# Mutations at the interface of a minibinder with a carbon-monoxide dehydrogenase subunit

The target was the small subunit of carbon-monoxide dehydrogenase from Thermoprotei.

Target sequence: MRTSFKLNGSQVHVEVEDNETLLETLRERLETPSPKGACTQGVCGLCTVLINGQPIKSCLVLTGELEGDEVITLEGLERDELMKVIKESFVSNNGFQCGFCTSAFLLRSYSLLRNVRPKNRDEIRAGLAGVLCRCTGYKSIVDSVEEAASKVKGDNE

Starting minibinder sequence: PHELRRRRRVLLIQLRKLLEMRARLEREYREGKISEEEYEFELREMRWLIRRIRRVIREVEAQ

The two are predicted to dock like this:
Amino acid sequence: MRTSFKLNGSQVHVEVEDNETLLETLRERLETPSPKGACTQGVCGLCTVLINGQPIKSCLVLTGELEGDEVITLEGLERDELMKVIKESFVSNNGFQCGFCTSAFLLRSYSLLRNVRPKNRDEIRAGLAGVLCRCTGYKSIVDSVEEAASKVKGDNE
Amino acid sequence: PHELRRRRRVLLIQLRKLLEMRARLEREYREGKISEEEYEFELREMRWLIRRIRRVIREVEAQ
């Protein structure tokens, strides 16, 4: 079947199988490798993308469902100023312990800081819990997001 | 005709999967295995996914 959507600011047109997931389409057809597929069952969250600004597990989305939607992956935020702050904070707090989980944590952090404005560390932790990381670094990731939140303009309260 | 029935069947299989995942999430919350904040974040995603696929199913059925 044929569908089209916006990927990282550019309109794309694809012909996909009826049961093809967005994860498969991004990685195999659109040269967009940052979303990872470990479980493909909606458990691990490594396939997280933003759809219309919402963090969504792309393995749970059939590509044929997308029409007129906007999909953002880590590749699409290369020059984004908030993402730059998030990445710097991850470096400062050793949040980059495993490259396999990096995209998912960065995108959920981005959405969390942009859309939710977490009030405390528990809310940060809850917003990141959708990603099961085999690295033992949740504290480092929460520290990273907390630092990034303190640096975001207008979020000092 | 049979292409629309095939598409509808694929969408219904996906909807069933999402509904089972939501039921599992609800059970984990009732059993105290996840916090209220974790539950709210996960439920928002599940609701988004389910609403979307139900809309697509209705559009296919209207064809």

Every structure and every effect on binding described here came from computation, not from experiment.

## Contacts with target D18, L60 and E65

Predicted binding strength for the binder's V10F variant was far lower than for the starting design, the initial incumbent. V10, on the first binder helix, had rested against target loop residues D18 and N19, whereas the variant could not be docked with confidence. A ring was probably too large for the space that valine filled.

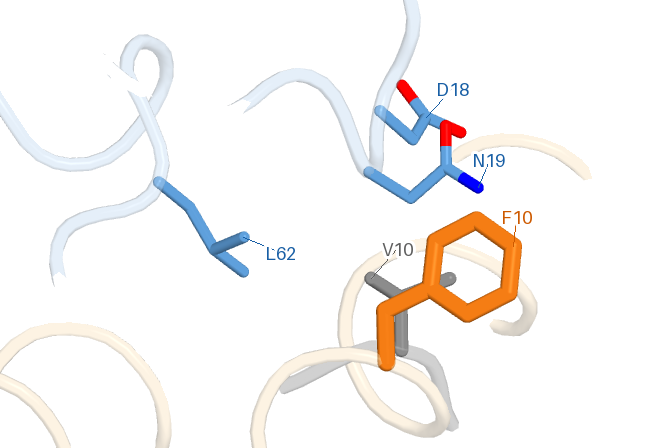
V10F is overlaid on the earlier pose near target D18, N19 and L62, with the old side chain in gray, the new one in orange and target residues in blue. Dashes in these pictures mark polar contacts in a single prediction; the description keeps to bonds found in a majority of the models.

In the L49W variant, modelled recognition of the target was much poorer than in the incumbent. L49, on the second helix, had packed against target L60. The variant adopted a different pose, in which W49 met target K87, F90, V91, F96 and T102. This suggested that the bulky indole did not fit the original site, and that the largely hydrophobic alternative was a poor replacement.

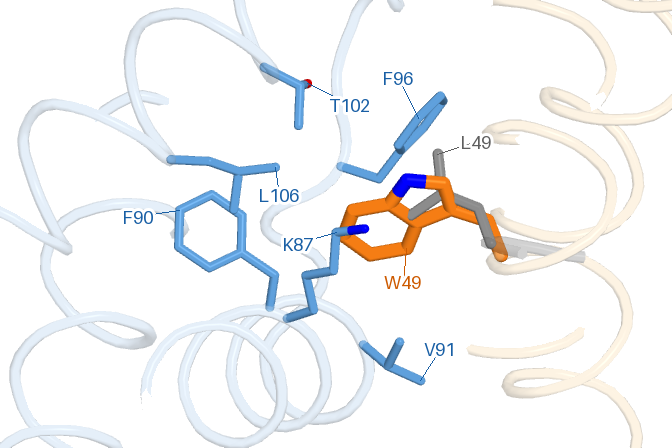
L49W is shown among target K87, F90, V91, F96, T102 and L106, with the old binder overlaid on the new pose.

The R52L mutation was predicted to hurt binding severely. Binder R52, also on the second helix, had donated a hydrogen bond to the backbone of target E65 and formed a salt bridge with target D69. Leucine can do neither, which may explain why no reliable pose emerged.

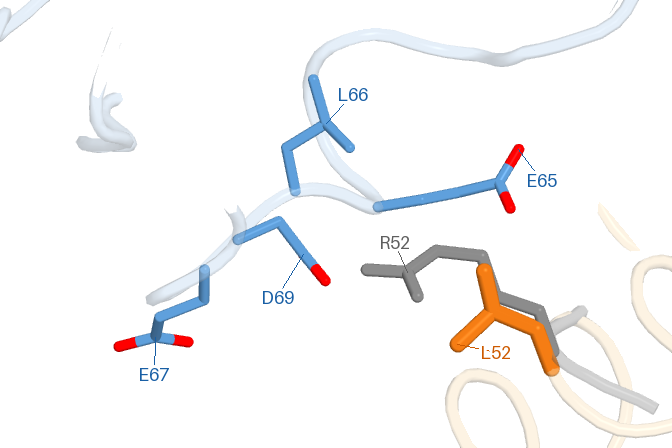
R52L is overlaid on the earlier pose beside target E65, L66, E67 and D69.

## Contacts near target A129 and M1

Computed binding strength for the E38R variant was higher than for the incumbent, and the mutation was carried forward. This second-helix position packed against target A129 both before and after the charge reversal. Elsewhere, binder E45 gained a salt bridge with target K57, and binder F41 lost contact with target E123. Arginine found no new partner of its own, so any benefit may have been indirect.

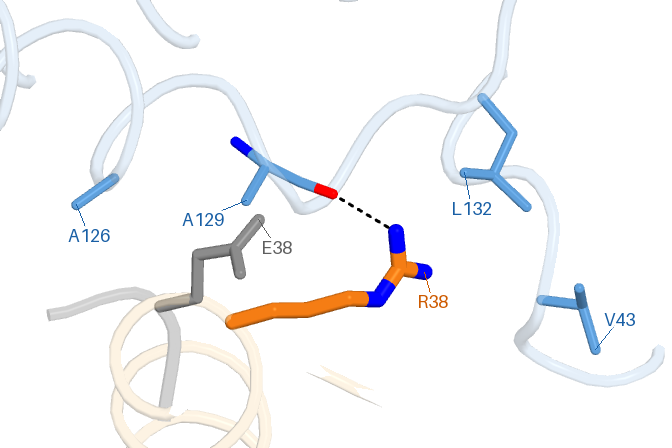
E38R is shown with target V43, A126, A129 and L132.

In the R7W variant, predicted recognition improved over the incumbent, and this mutation joined E38R. On the first helix, R7 had touched target M1 and hydrogen-bonded to the backbone of target G64. Tryptophan gave up that bond but lay across target M1, D18, L62, G64 and E65. Its broad ring apparently covered this surface well enough to offset two further losses: the salt bridge from binder E45 to target R108, and the packing of binder I53 on target E65.

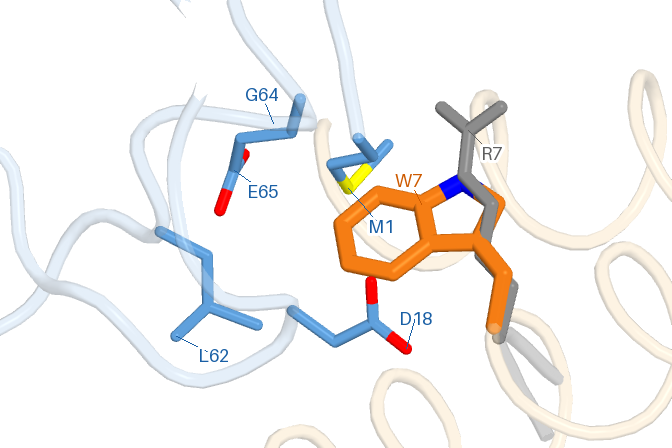
R7W is shown against target M1, D18, L62, G64 and E65.

The F41D mutation appeared to hurt greatly in the model. F41, on the second helix, packed against target R108 in the incumbent, and the aspartate variant had no dependable pose. Although a carboxylate might in principle pair with arginine, the position seemed to need the nonpolar surface of the phenyl ring.

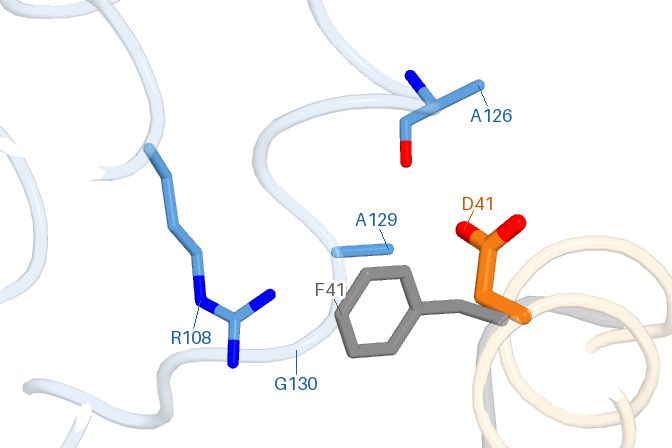
F41D is overlaid on the earlier pose near target R108, A126, A129 and G130.

## The first binder helix

Binding of the R6E variant was expected to be far weaker than that of the incumbent. Binder R6 lay against target D18, with which it had formed a salt bridge in the starting design. The variant gave no credible complex, plausibly because glutamate removed a complementary charge and set one acid beside another.

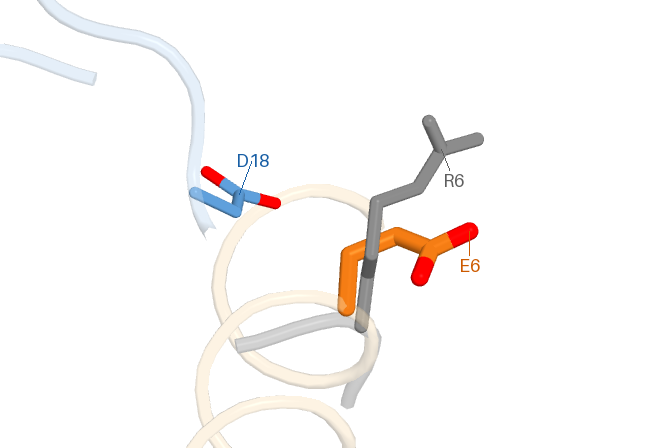
R6E is overlaid on the earlier pose next to target D18.

In the V10H variant, computed recognition fell well below that of the incumbent. Valine's packing on target D18 and N19 gave way to an uncertain pose. Histidine is more polar than phenylalanine, yet both fared badly, pointing to ring size or shape as the shared difficulty.

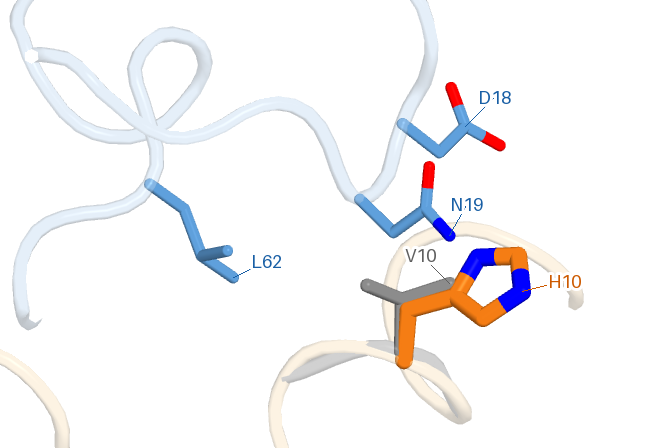
V10H is overlaid on the earlier pose beside target D18, N19 and L62.

The E26R mutation was predicted to do considerable harm. Binder E26 had no persistent contact with the target, yet the variant could not be placed with any certainty. The contacts did not explain this result.

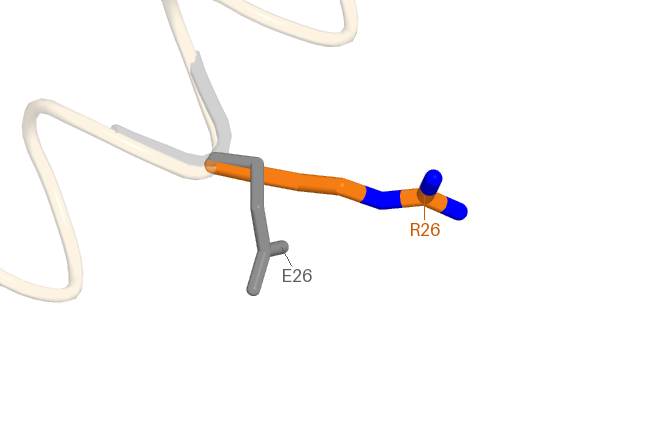
E26R is overlaid on the earlier pose, with no target residue near enough to be drawn.

Modelled binding strength for the R6Q variant was also far below that of the incumbent. Where arginine had touched target D18, glutamine made no stable contact. The pose shifted, and binder V56 lost its packing on target E65. Since even a neutral replacement was costly, repulsion alone seemed unlikely to account for R6E, and arginine's charge or reach probably helped to position the helix.

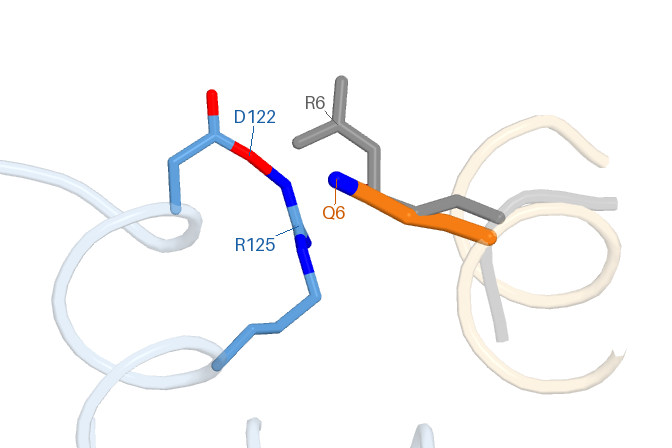
R6Q is shown near target D122 and R125, with the old binder overlaid on the new pose.

## The second binder helix

In the R52Q variant, predicted recognition was much poorer than in the incumbent. By this stage binder R52 formed salt bridges with both target E65 and D69, in addition to its hydrogen bond to the E65 backbone. Glutamine can donate hydrogen bonds but is shorter and uncharged, and the absence of a reliable pose suggested that polarity was not enough.

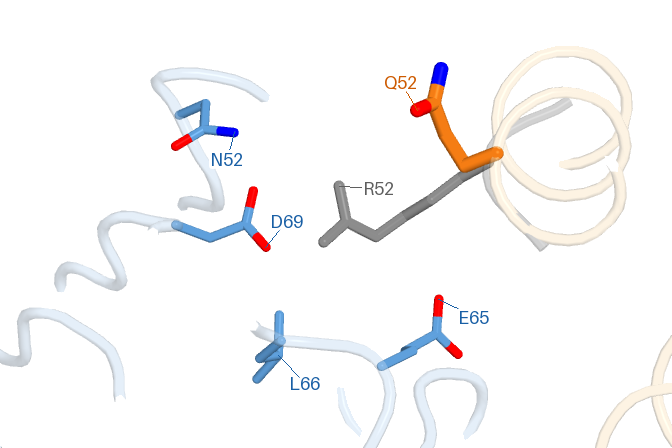
R52Q is overlaid on the earlier pose among target N52, E65, L66 and D69.

The R52E mutation likewise hurt computed binding badly, leaving the binder without a well-defined placement. Glutamate could replace none of arginine's bonds and would presumably have been repelled by target E65 and D69.

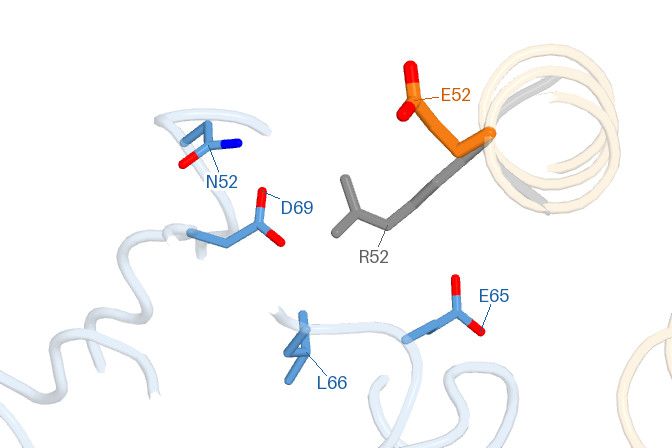
R52E is overlaid on the earlier pose among target N52, E65, L66 and D69.

Predicted binding strength for the L49I variant was about level with the incumbent, and leucine was retained. Isoleucine kept the packing on target L60 and added target I56. Binder F41 also gained contact with target A129, binder E45 recovered its salt bridge with target R108, and binder I53 again packed on target E65. These additions brought no clear advantage, but the site evidently tolerated another aliphatic residue of the same size.

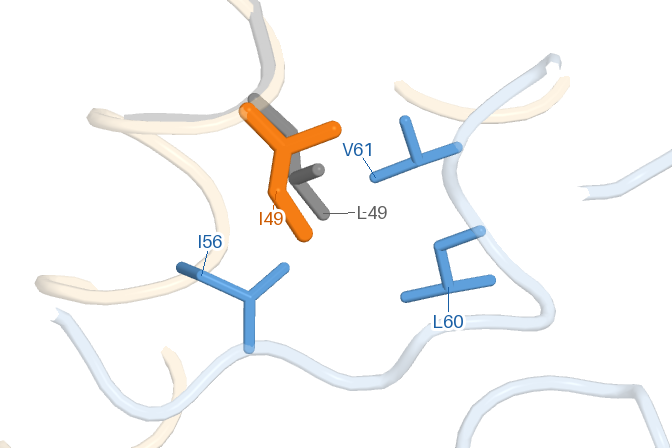
L49I is shown with target I56, L60 and V61.

In the F41Y variant, modelled recognition was far poorer than in the incumbent. Phenylalanine had packed on target R108, and adding a single hydroxyl group left the pose in doubt. Taken with F41D, this suggested a site unreceptive to polar groups, and perhaps too tight for a longer ring.

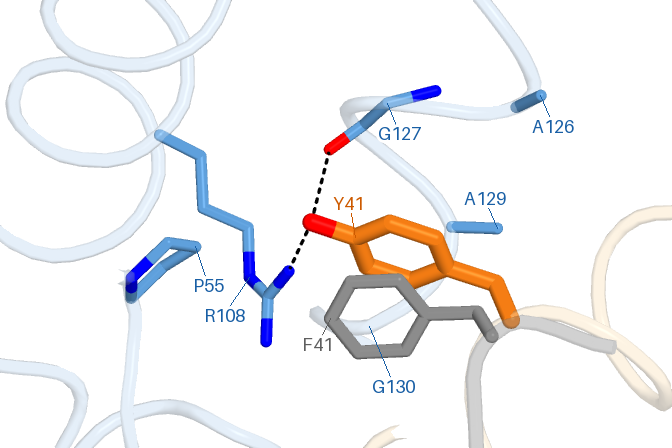
F41Y is shown with target P55, R108, A126, G127, A129 and G130.

The R52H mutation was expected to hurt substantially, and it yielded no trustworthy complex. Histidine is short and mostly neutral, so it was unlikely to span target E65 and D69 as arginine had. Every replacement tried here thus pointed to a need for a long, positively charged side chain.

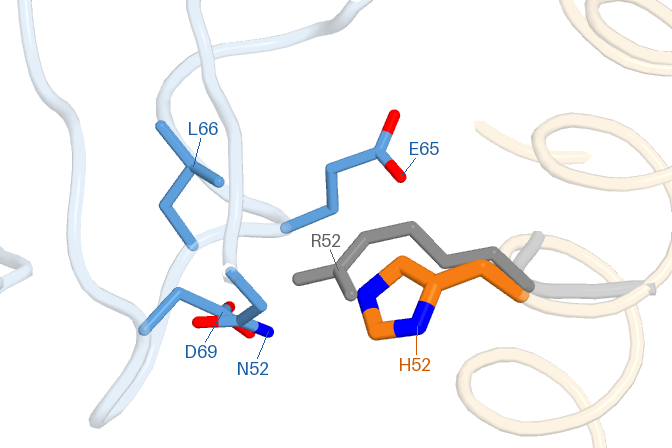
R52H is overlaid on the earlier pose among target N52, E65, L66 and D69.

Computed binding strength for the L49F variant was much lower than for the incumbent. Leucine's contact with target L60 was exchanged for a pose that could not be resolved. With tryptophan also disfavored and isoleucine tolerated, the position appeared to select for size and shape as well as hydrophobicity.

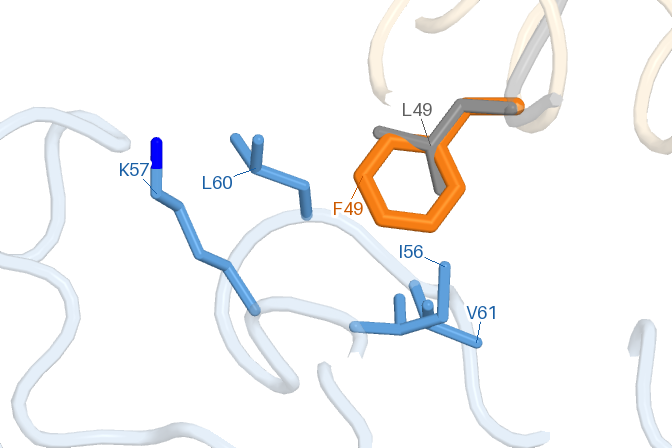
L49F is overlaid on the earlier pose near target I56, K57, L60 and V61.

In the I53T variant, predicted recognition improved over the incumbent, and the mutation was kept. Binder I53 had only grazed target E65, whereas threonine formed a hydrogen bond with it. A small hydroxyl-bearing residue probably suited this acidic neighbor better than a hydrocarbon did. Binder L11 also gained packing on target E65, as did binder F41 on target A126. Binder E45 traded its salt bridge with target K57 for one with target R108, and binder R52 lost its salt bridge with target E65.

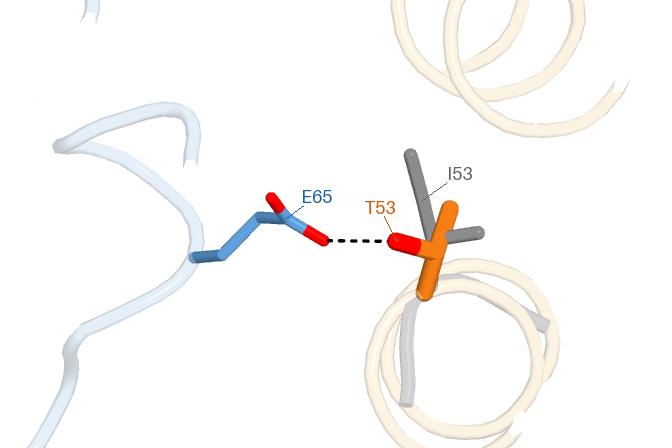
I53T is shown beside target E65.

## The assembled interface

The best design combined E38R, R7W and I53T. Its interface was modelled with confidence, and it was predicted to bind far better than the starting design.

Final minibinder sequence: PHELRRWRRVLLIQLRKLLEMRARLEREYREGKISEERYEFELREMRWLIRRTRRVIREVEAQ

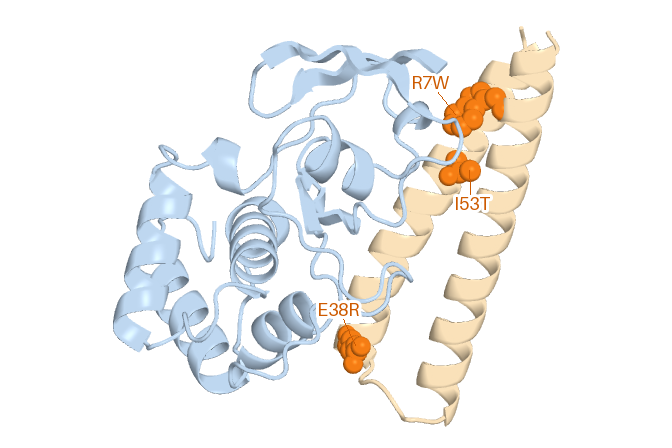
The final complex is shown with the target in pale blue, the binder in pale orange and the side chains that differ from the start as orange spheres.

## What the target favors in a binder

The predictions favored arginine opposite the target's acidic residues. Binder R6 paired with target D18, while binder R52 paired with target D69 and hydrogen-bonded to the E65 backbone. Neither position tolerated any neutral or acidic replacement tried. Near the same E65, threonine was preferred to isoleucine at binder position 53. Arginine was also preferred to glutamate at binder position 38, beside target A129, for less evident reasons.

The favored nonpolar residues differed by site. Binder position 7 benefited from a broad tryptophan spread over the target surface around M1, L62 and G64. Position 10 suited a compact valine against target D18 and N19, and position 49 suited leucine or isoleucine beside target I56 and L60. Position 41 favored phenylalanine, which in the final model lay against target L112, V116, A126 and G127.

Other binder residues contributed contacts but were never varied, so their preferences remained untested. Q14 hydrogen-bonded to the backbone of target L60, M21 packed on target G42 and L60, and W48 packed on target I51, Q54 and I56. E42 and E45 formed salt bridges with target K57 and R108, respectively.

The predictions argued against aromatic rings at binder positions 10 and 49, against aspartate or tyrosine at 41, and against removing arginine from 6 or 52. They also disfavored E26R, a reminder that a residue with no steady target contact is not necessarily free to change.